# Editing a nanobody against an MmcQ/YjbR family protein

A phenylalanine in a target loop was the landmark of this site, with side chains from the starting nanobody's CDR2 and CDR3 gathered around its ring. The target was an MmcQ/YjbR family DNA-binding protein. All structures and binding outcomes here came from computational prediction, and none was measured.

Target sequence: MAQTPSSLHQIAASVAAQLPEVSLSEPFGDGCLVHKFFDKVFMLSLYLKGHAIINLKVQPEHGAMLRDFYSYIRAGWHMNKQHWISIFADDNLDEQLVQDLVLNSYELVVAKLRKVEKQRVGLIKAFHTVIPLIFFFWNHYISHLFKEKNIINKFYH

Starting nanobody: EVQLVESGGGLVQPGRSLTLSCAASGFTFHDRMMGWYRQAPGKQRELVAAIMGDLTSYADSVKGRFTISRDNAKNSIYLQMNSLRPEDTALYYCALSRYGTVWDGDVDYNYWGQGTQVTVSS

Computed backbone of the complex, before any changes:
Amino acid sequence: MAQTPSSLHQIAASVAAQLPEVSLSEPFGDGCLVHKFFDKVFMLSLYLKGHAIINLKVQPEHGAMLRDFYSYIRAGWHMNKQHWISIFADDNLDEQLVQDLVLNSYELVVAKLRKVEKQRVGLIKAFHTVIPLIFFFWNHYISHLFKEKNIINKFYH
Amino acid sequence: EVQLVESGGGLVQPGRSLTLSCAASGFTFHDRMMGWYRQAPGKQRELVAAIMGDLTSYADSVKGRFTISRDNAKNSIYLQMNSLRPEDTALYYCALSRYGTVWDGDVDYNYWGQGTQVTVSS
Repeated sequence: MAQTPSSLHQIAASVAAQLPEVSLSEPFGDGCLVHKFFDKVFMLSLYLKGHAIINLKVQPEHGAMLRDFYSYIRAGWHMNKQHWISIFADDNLDEQLVQDLVLNSYELVVAKLRKVEKQRVGLIKAFHTVIPLIFFFWNHYISHLFKEKNIINKFYH
Repeated sequence: EVQLVESGGGLVQPGRSLTLSCAASGFTFHDRMMGWYRQAPGKQRELVAAIMGDLTSYADSVKGRFTISRDNAKNSIYLQMNSLRPEDTALYYCALSRYGTVWDGDVDYNYWGQGTQVTVSS
């Protein structure tokens, strides 16, 4: 019997698939996916006792606020508790929030690498600054239209 | 401060076994991703094994021969190395994730021990 993938994992993977220079691996096996920008991990998607979760980087104060406000957001499972969160699949999941947090985690990794990878960011800037700006406009514009037309929920299926 | 102390290295003949230990102090690390790296002369430091809770991962070159494990009561991780080969000769480092994961590899992203030497030769 084919299992329907968790909506949490589908939403997160959909965002990551649009991001430049993202590679994917499965180092722990069955269902534990590691998403990297070059050699820096920004997302793990995995199951904790059958429950879908994702681990994401956050700014520590932002992470603290998220954990206070959302019952399905906890400190990063087996990660630095200040710099990582875990999002647990939940029936009341805010899809836009998940999309924003995946992008934010990616951007934190990109920002950390700028000191080391500036010449590669030069190539990335020609290709990826335009793409991230288009992606930012696209998500912002599309999110606005989708709130009126409920189109974002259809893309999720 | 966080300190990692590796031990258990030595000189062994091919085909023999060694167990490396890494003891941590400075805080409870059993809730973090940890791993073992190694660096052979003239080579880049490479991840050998990683552990995250009950999940374990291995480099292809050591799968089936090496086993990483954790003892939370002793704040320690171990690397059981069986069927050792001359190619396993390296300085072995314990890594504890700091800001990222042990796959990140950057010295700033992990706490590191001083290393323990493993030499496999006839």

Numbering is sequential along each chain, with no antibody scheme. Each variant was made from the current lead and compared with it.

## 1. H30→S and Y99→D

H30→S with Y99→D helped predicted binding. In CDR3, D99 kept the tyrosine's contact with target H83 and backbone hydrogen bond to target W84, adding a backbone bond to target K57 and salt bridges with target K57 and K112. In CDR1, S30 turned a glancing contact with target H78 into a backbone hydrogen bond, and binder R32 gained one too. An acid plausibly suited the lysines, though neither edit was isolated. Both were carried forward.

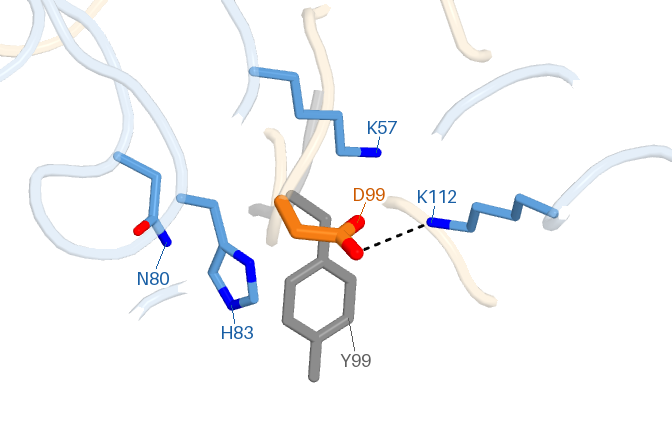
Y99→D with target K57, N80, H83 and K112, showing the old side chain in gray, the new in orange and the target in blue. The close-ups each come from a single predicted structure, whose polar contacts are dashed; the description keeps to bonds found in a majority of the models.

## 2. T101→F and W103→H

T101→F and W103→H in CDR3 produced looser modelled binding than the current lead. T101 had rested against target V41 and W84, while F101 reached target F28, V34, V41, L44 and M79. H103 gave up the tryptophan's contacts with target P27, F28, V34 and V41 and only grazed target D39. The phenylalanine perhaps could not compensate for a more polar residue leaving that hydrophobic patch.

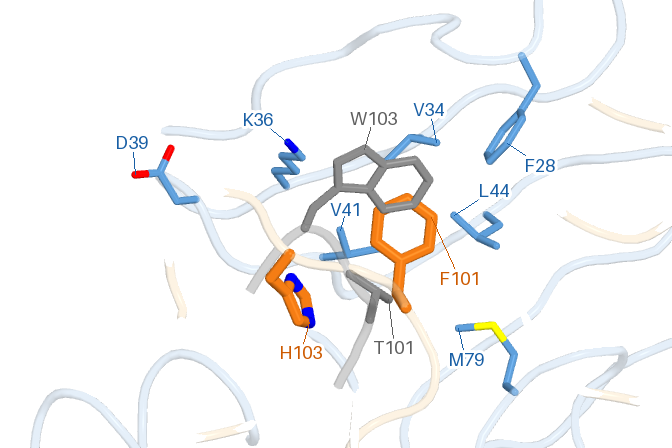
W103→H and T101→F with target F28, V34, D39, V41 and M79.

## 3. R32→S and Y109→T

Introducing R32→S and Y109→T brought a decline in predicted binding. Binder R32 had lain against target M79 and N80, and Y109, in CDR3, against target K40 and K112. S32 merely brushed target H78, as T109 did target K40, and binder D99 lost its salt bridge to target K57. One or both replacements were probably too short.

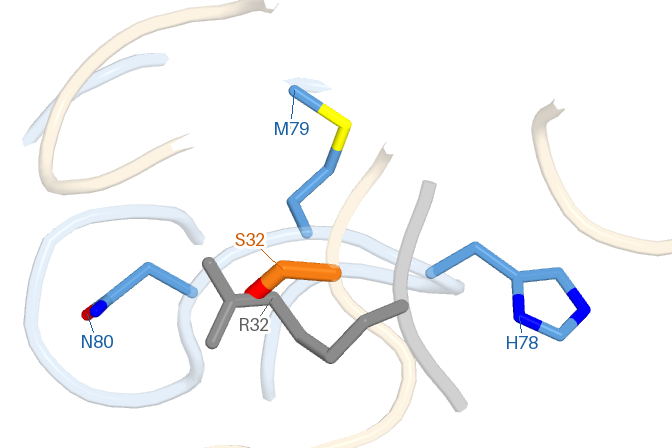
R32→S beside target H78, M79 and N80.

## 4. D31→L and W103→K

D31→L with W103→K seemed to hurt computed binding badly. The complex could not be placed reliably, leaving the new contacts unknown. Leucine could not keep the CDR1 aspartate's salt bridge to target K81, and lysine put a charge where tryptophan had met hydrophobic residues. Either may have been costly.

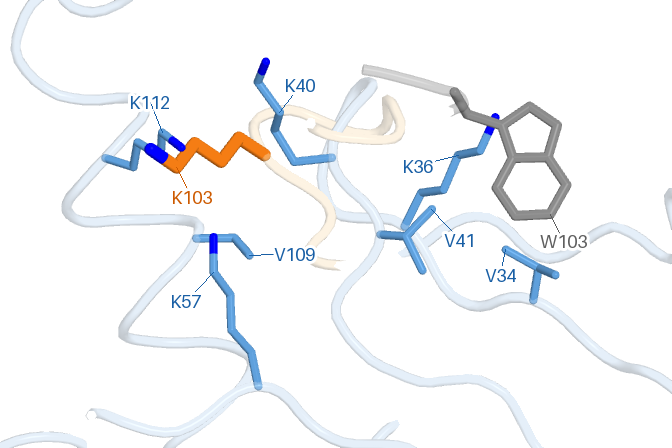
W103→K laid onto the earlier design's pose, with target V34, K36, K40 and V41.

## 5. R98→T and Y109→L

For the R98→T, Y109→L variant, predicted binding was on par with the current lead, which stayed. Binder position 98 in CDR3 kept its backbone hydrogen bond to target N80, while L109 lost the tyrosine's hold on target K40 and K112. Binder R32's bond to target H78 and binder D99's salt bridge to target K57 also went, suggesting these lost contacts were dispensable.

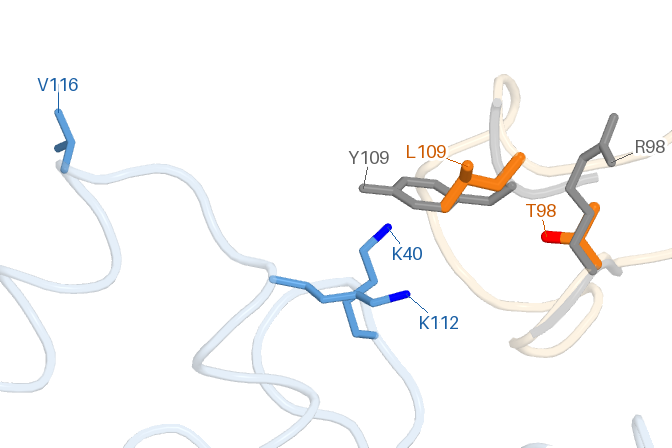
Y109→L and R98→T with target K40, K112 and V116.

## 6. R32→F and L55→W

R32→F with L55→W hurt predicted binding severely. F32 still met target N80 but lost target H78 and M79. In CDR2, W55 kept the leucine's contact with target F28 and added target C32 and L46. Wider contact did not rescue the pair, and either the missing arginine or the added bulk could have been responsible.

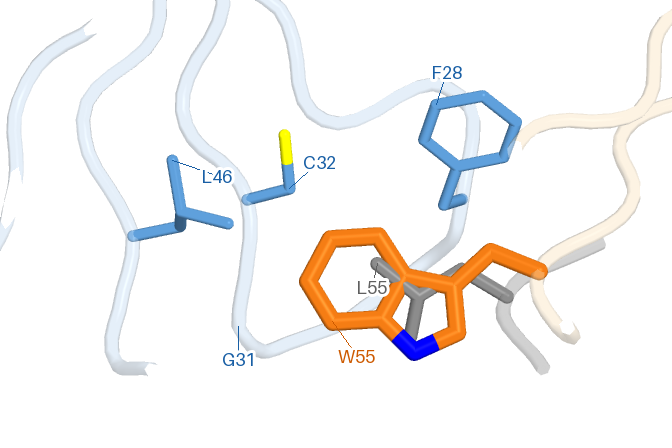
L55→W with target F28, G31, C32 and L46.

## 7. D31→P and M52→F

D31→P and M52→F produced far looser modelled binding, with no dependable placement. Binder M52 in CDR2 had fitted among target F28, L44, W77 and H78, where a rigid ring might fit less easily than flexible methionine. Proline removed the charge facing target K81 and may also have distorted CDR1.

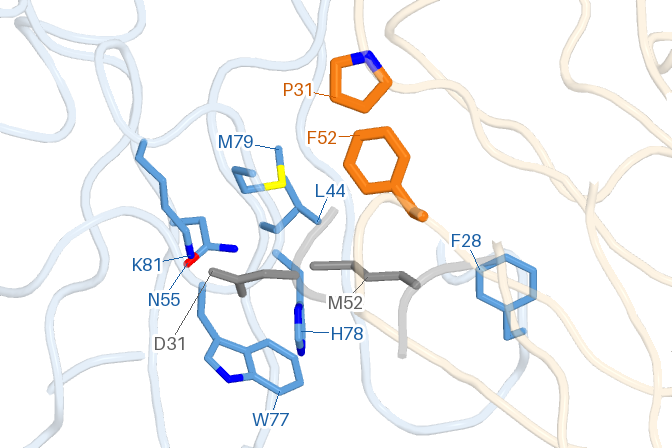
M52→F and D31→P with target F28, L44, W77, H78 and K81.

## 8. R32→H and R98→Y

With R32→H and R98→Y came a decline in expected binding. Y98 preserved the backbone bond to target N80, but H32 lost target M79 and only skimmed target H78 and N80. New CDR3 contacts with target K36, D39 and K40 did not compensate. Since position 98 had accepted threonine, losing R32 was the likelier cause.

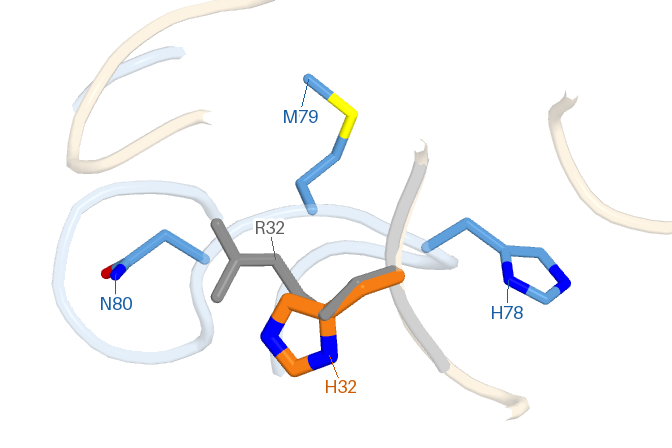
R32→H beside target H78, M79 and N80.

## 9. R32→L and S57→F

R32→L with S57→F appeared to hurt predicted binding greatly. Of the arginine's partners, L32 retained only target M79. In CDR2, F57 met target P27 and F28 just as serine had, while binder W103 lost target V41 and gained target K36. Crowding may have compounded the loss of R32, but the contacts did not explain the size of the drop.

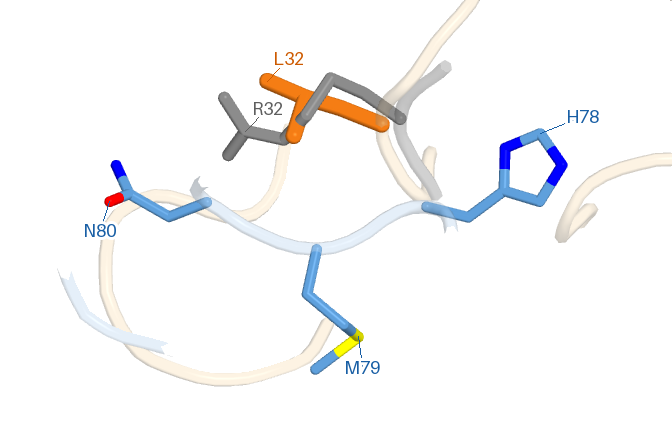
R32→L beside target H78, M79 and N80.

## 10. D104→A and Y109→L

The D104→A, Y109→L variant was predicted to bind far more weakly than the current lead. Binder D104 in CDR3 had leaned on target K40, whereas A104 hardly reached target D39. L109 just grazed target K112, and binder R32 and T101 lost contacts too. Because Y109→L was tolerated in variant 5, suspicion fell on D104→A, which removed an acid beside a target lysine.

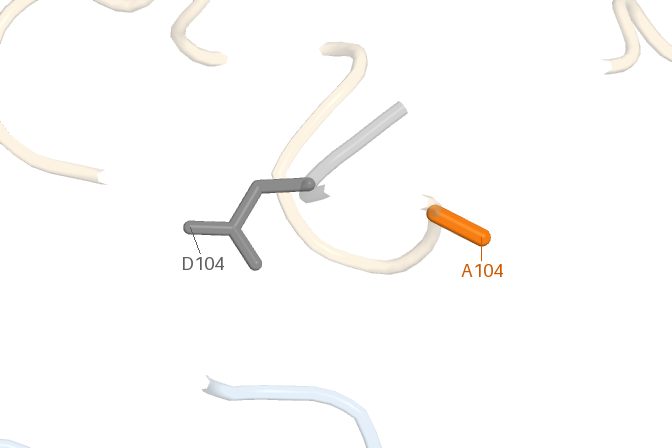
D104→A, with the old binder laid onto the new pose.

## 11. D31→Y and G100→M

D31→Y with G100→M hurt computed binding sharply and left the binding geometry uncertain. Binder G100 in CDR3 had sat just within reach of target K57, M79 and W84, possibly with no room for a side chain. Tyrosine also removed the charge that had paired with target K81.

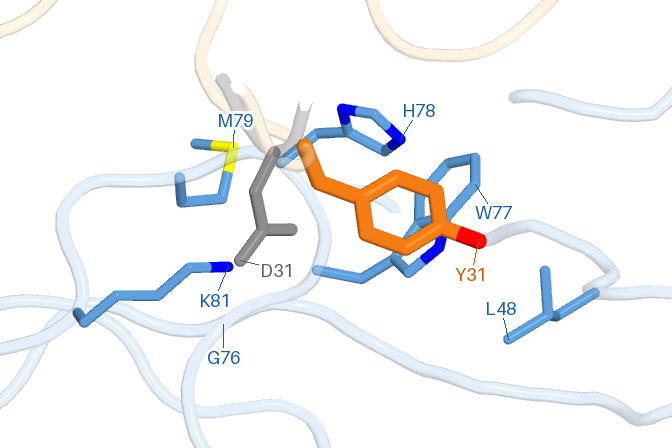
D31→Y laid onto the earlier design's pose, with target W77, H78, M79 and K81.

## 12. S57→T and R98→K

S57→T and R98→K produced roughly equivalent predicted binding and were not kept. T57 stayed against target P27 and F28, adding a hydrogen bond to the proline's backbone. K98 retained the bond to target N80, as expected for an interaction made through the main chain.

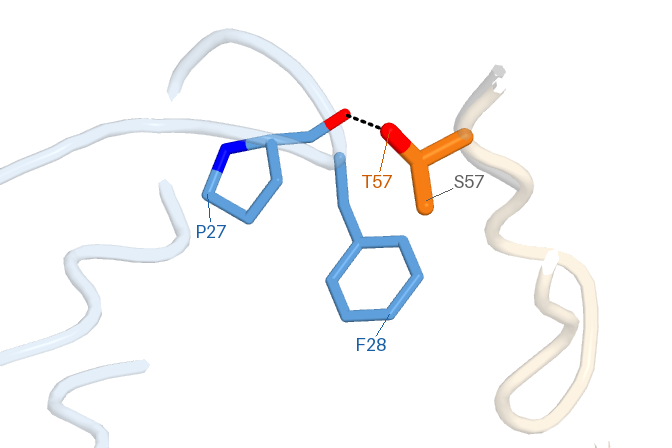
S57→T with target P27 and F28.

## 13. D31→G and Y109→W

Introducing D31→G and Y109→W gave a steep decline in modelled binding. G31 lost the salt bridge to target K81, and neighbouring binder R32 let go of target H78 and M79, perhaps because glycine loosened CDR1. W109 lost target K40 and scarcely met target K112, so it may have contributed too.

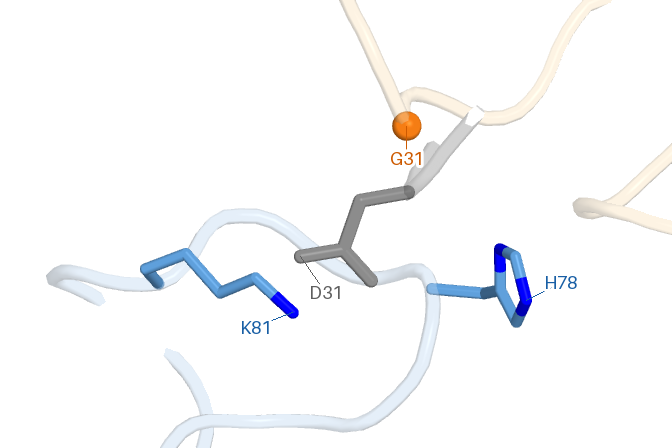
D31→G with target H78 and K81.

## 14. A50→P and Y109→R

A50→P with Y109→R seemed very damaging to predicted binding. Where tyrosine had lain against target K40 and K112, R109 brought a positive charge near target K40, probably causing repulsion. In CDR2, P50 made fuller contact with target F28 than alanine had, but may have strained the binder's backbone.

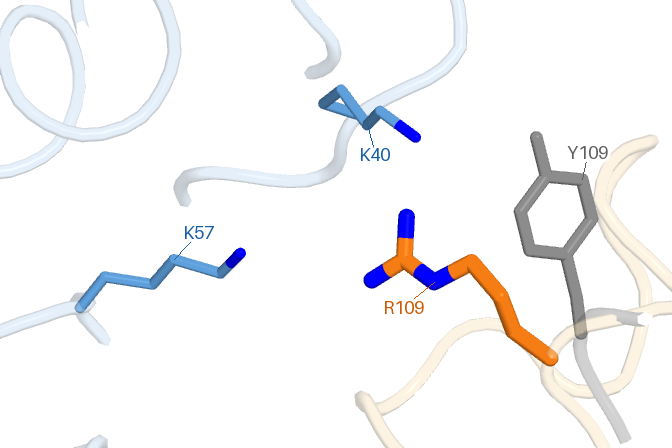
Y109→R with target K40 and K57, the old binder laid onto the new pose.

## 15. M33→I and G100→E

For the M33→I, G100→E variant, computed binding was far weaker, and no trustworthy arrangement emerged. Binder M33 in CDR1 had shared a main-chain hydrogen bond with target H78, which branched isoleucine might have disturbed. Glutamate, like methionine earlier, may have been too large for position 100, despite the nearby positive charge of target K57.

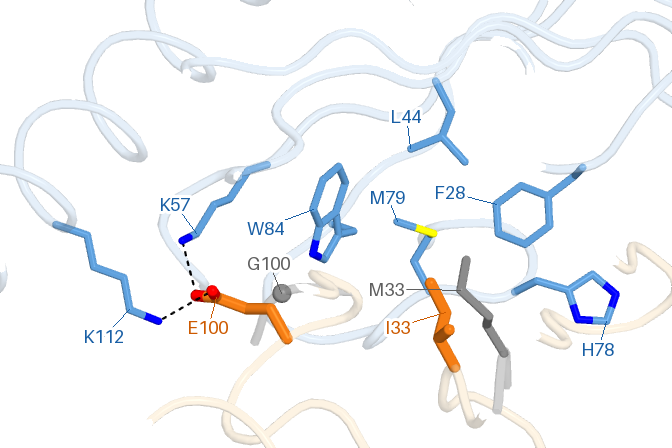
G100→E and M33→I with target F28, K57, H78, M79 and W84.

## 16. S30→G and W103→L

S30→G with W103→L helped predicted binding, and both edits were kept. L103 gave up target P27 and V41, stayed against target F28 and V34, and gained a backbone hydrogen bond to target K36. G30 lost the serine's bond to target H78, as did binder R32, but binder D31 shifted from target K81 to hydrogen-bond with that histidine. A smaller hydrophobe apparently sufficed, and glycine may have let CDR1 resettle, though neither edit was tested alone.

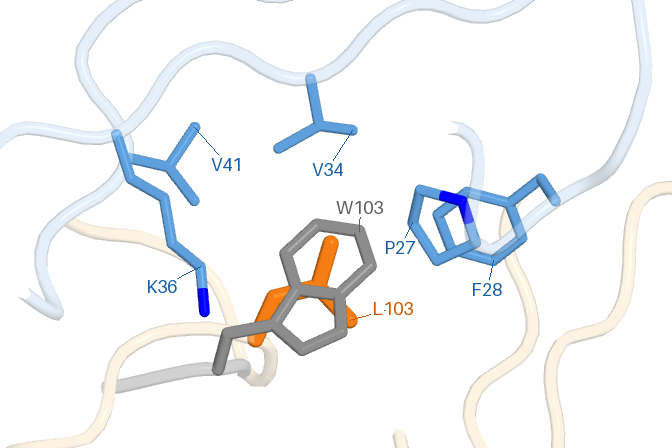
W103→L with target P27, F28, V34, K36 and V41.

## What the predictions favor

Variant 16 was the overall best, with a confidently modelled interface and far better predicted binding than the start. Its net edits were H30→G, Y99→D and W103→L.

Final nanobody: EVQLVESGGGLVQPGRSLTLSCAASGFTFGDRMMGWYRQAPGKQRELVAAIMGDLTSYADSVKGRFTISRDNAKNSIYLQMNSLRPEDTALYYCALSRDGTVLDGDVDYNYWGQGTQVTVSS

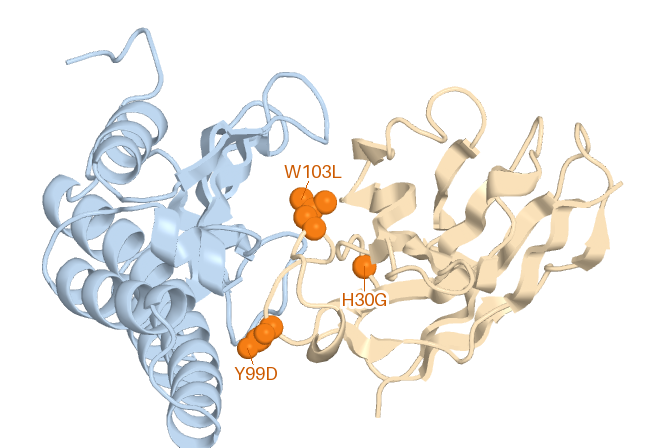
The final complex, with the target pale blue, the binder pale orange and side chains that differ from the start as orange spheres.

The predictions favor moderately sized hydrophobes around target F28, supplied by binder M33, M52, L55 and L103, with serine or threonine at 57. They favor acids toward the target's lysines, with binder D99 facing target K112 and binder D104 and D106 near target K40. Along target H78 to N80, they favor keeping binder D31 and R32, since every variant replacing either fared worse. Binder position 98 bonded through its backbone and accepted varied side chains, while 109 tolerated leucine.

Because edits came in pairs, the cautions are inferences. The predictions argue against a side chain at binder position 100, polar or charged residues at 103, positive charge at 109, and added aromatic bulk or proline in CDR2.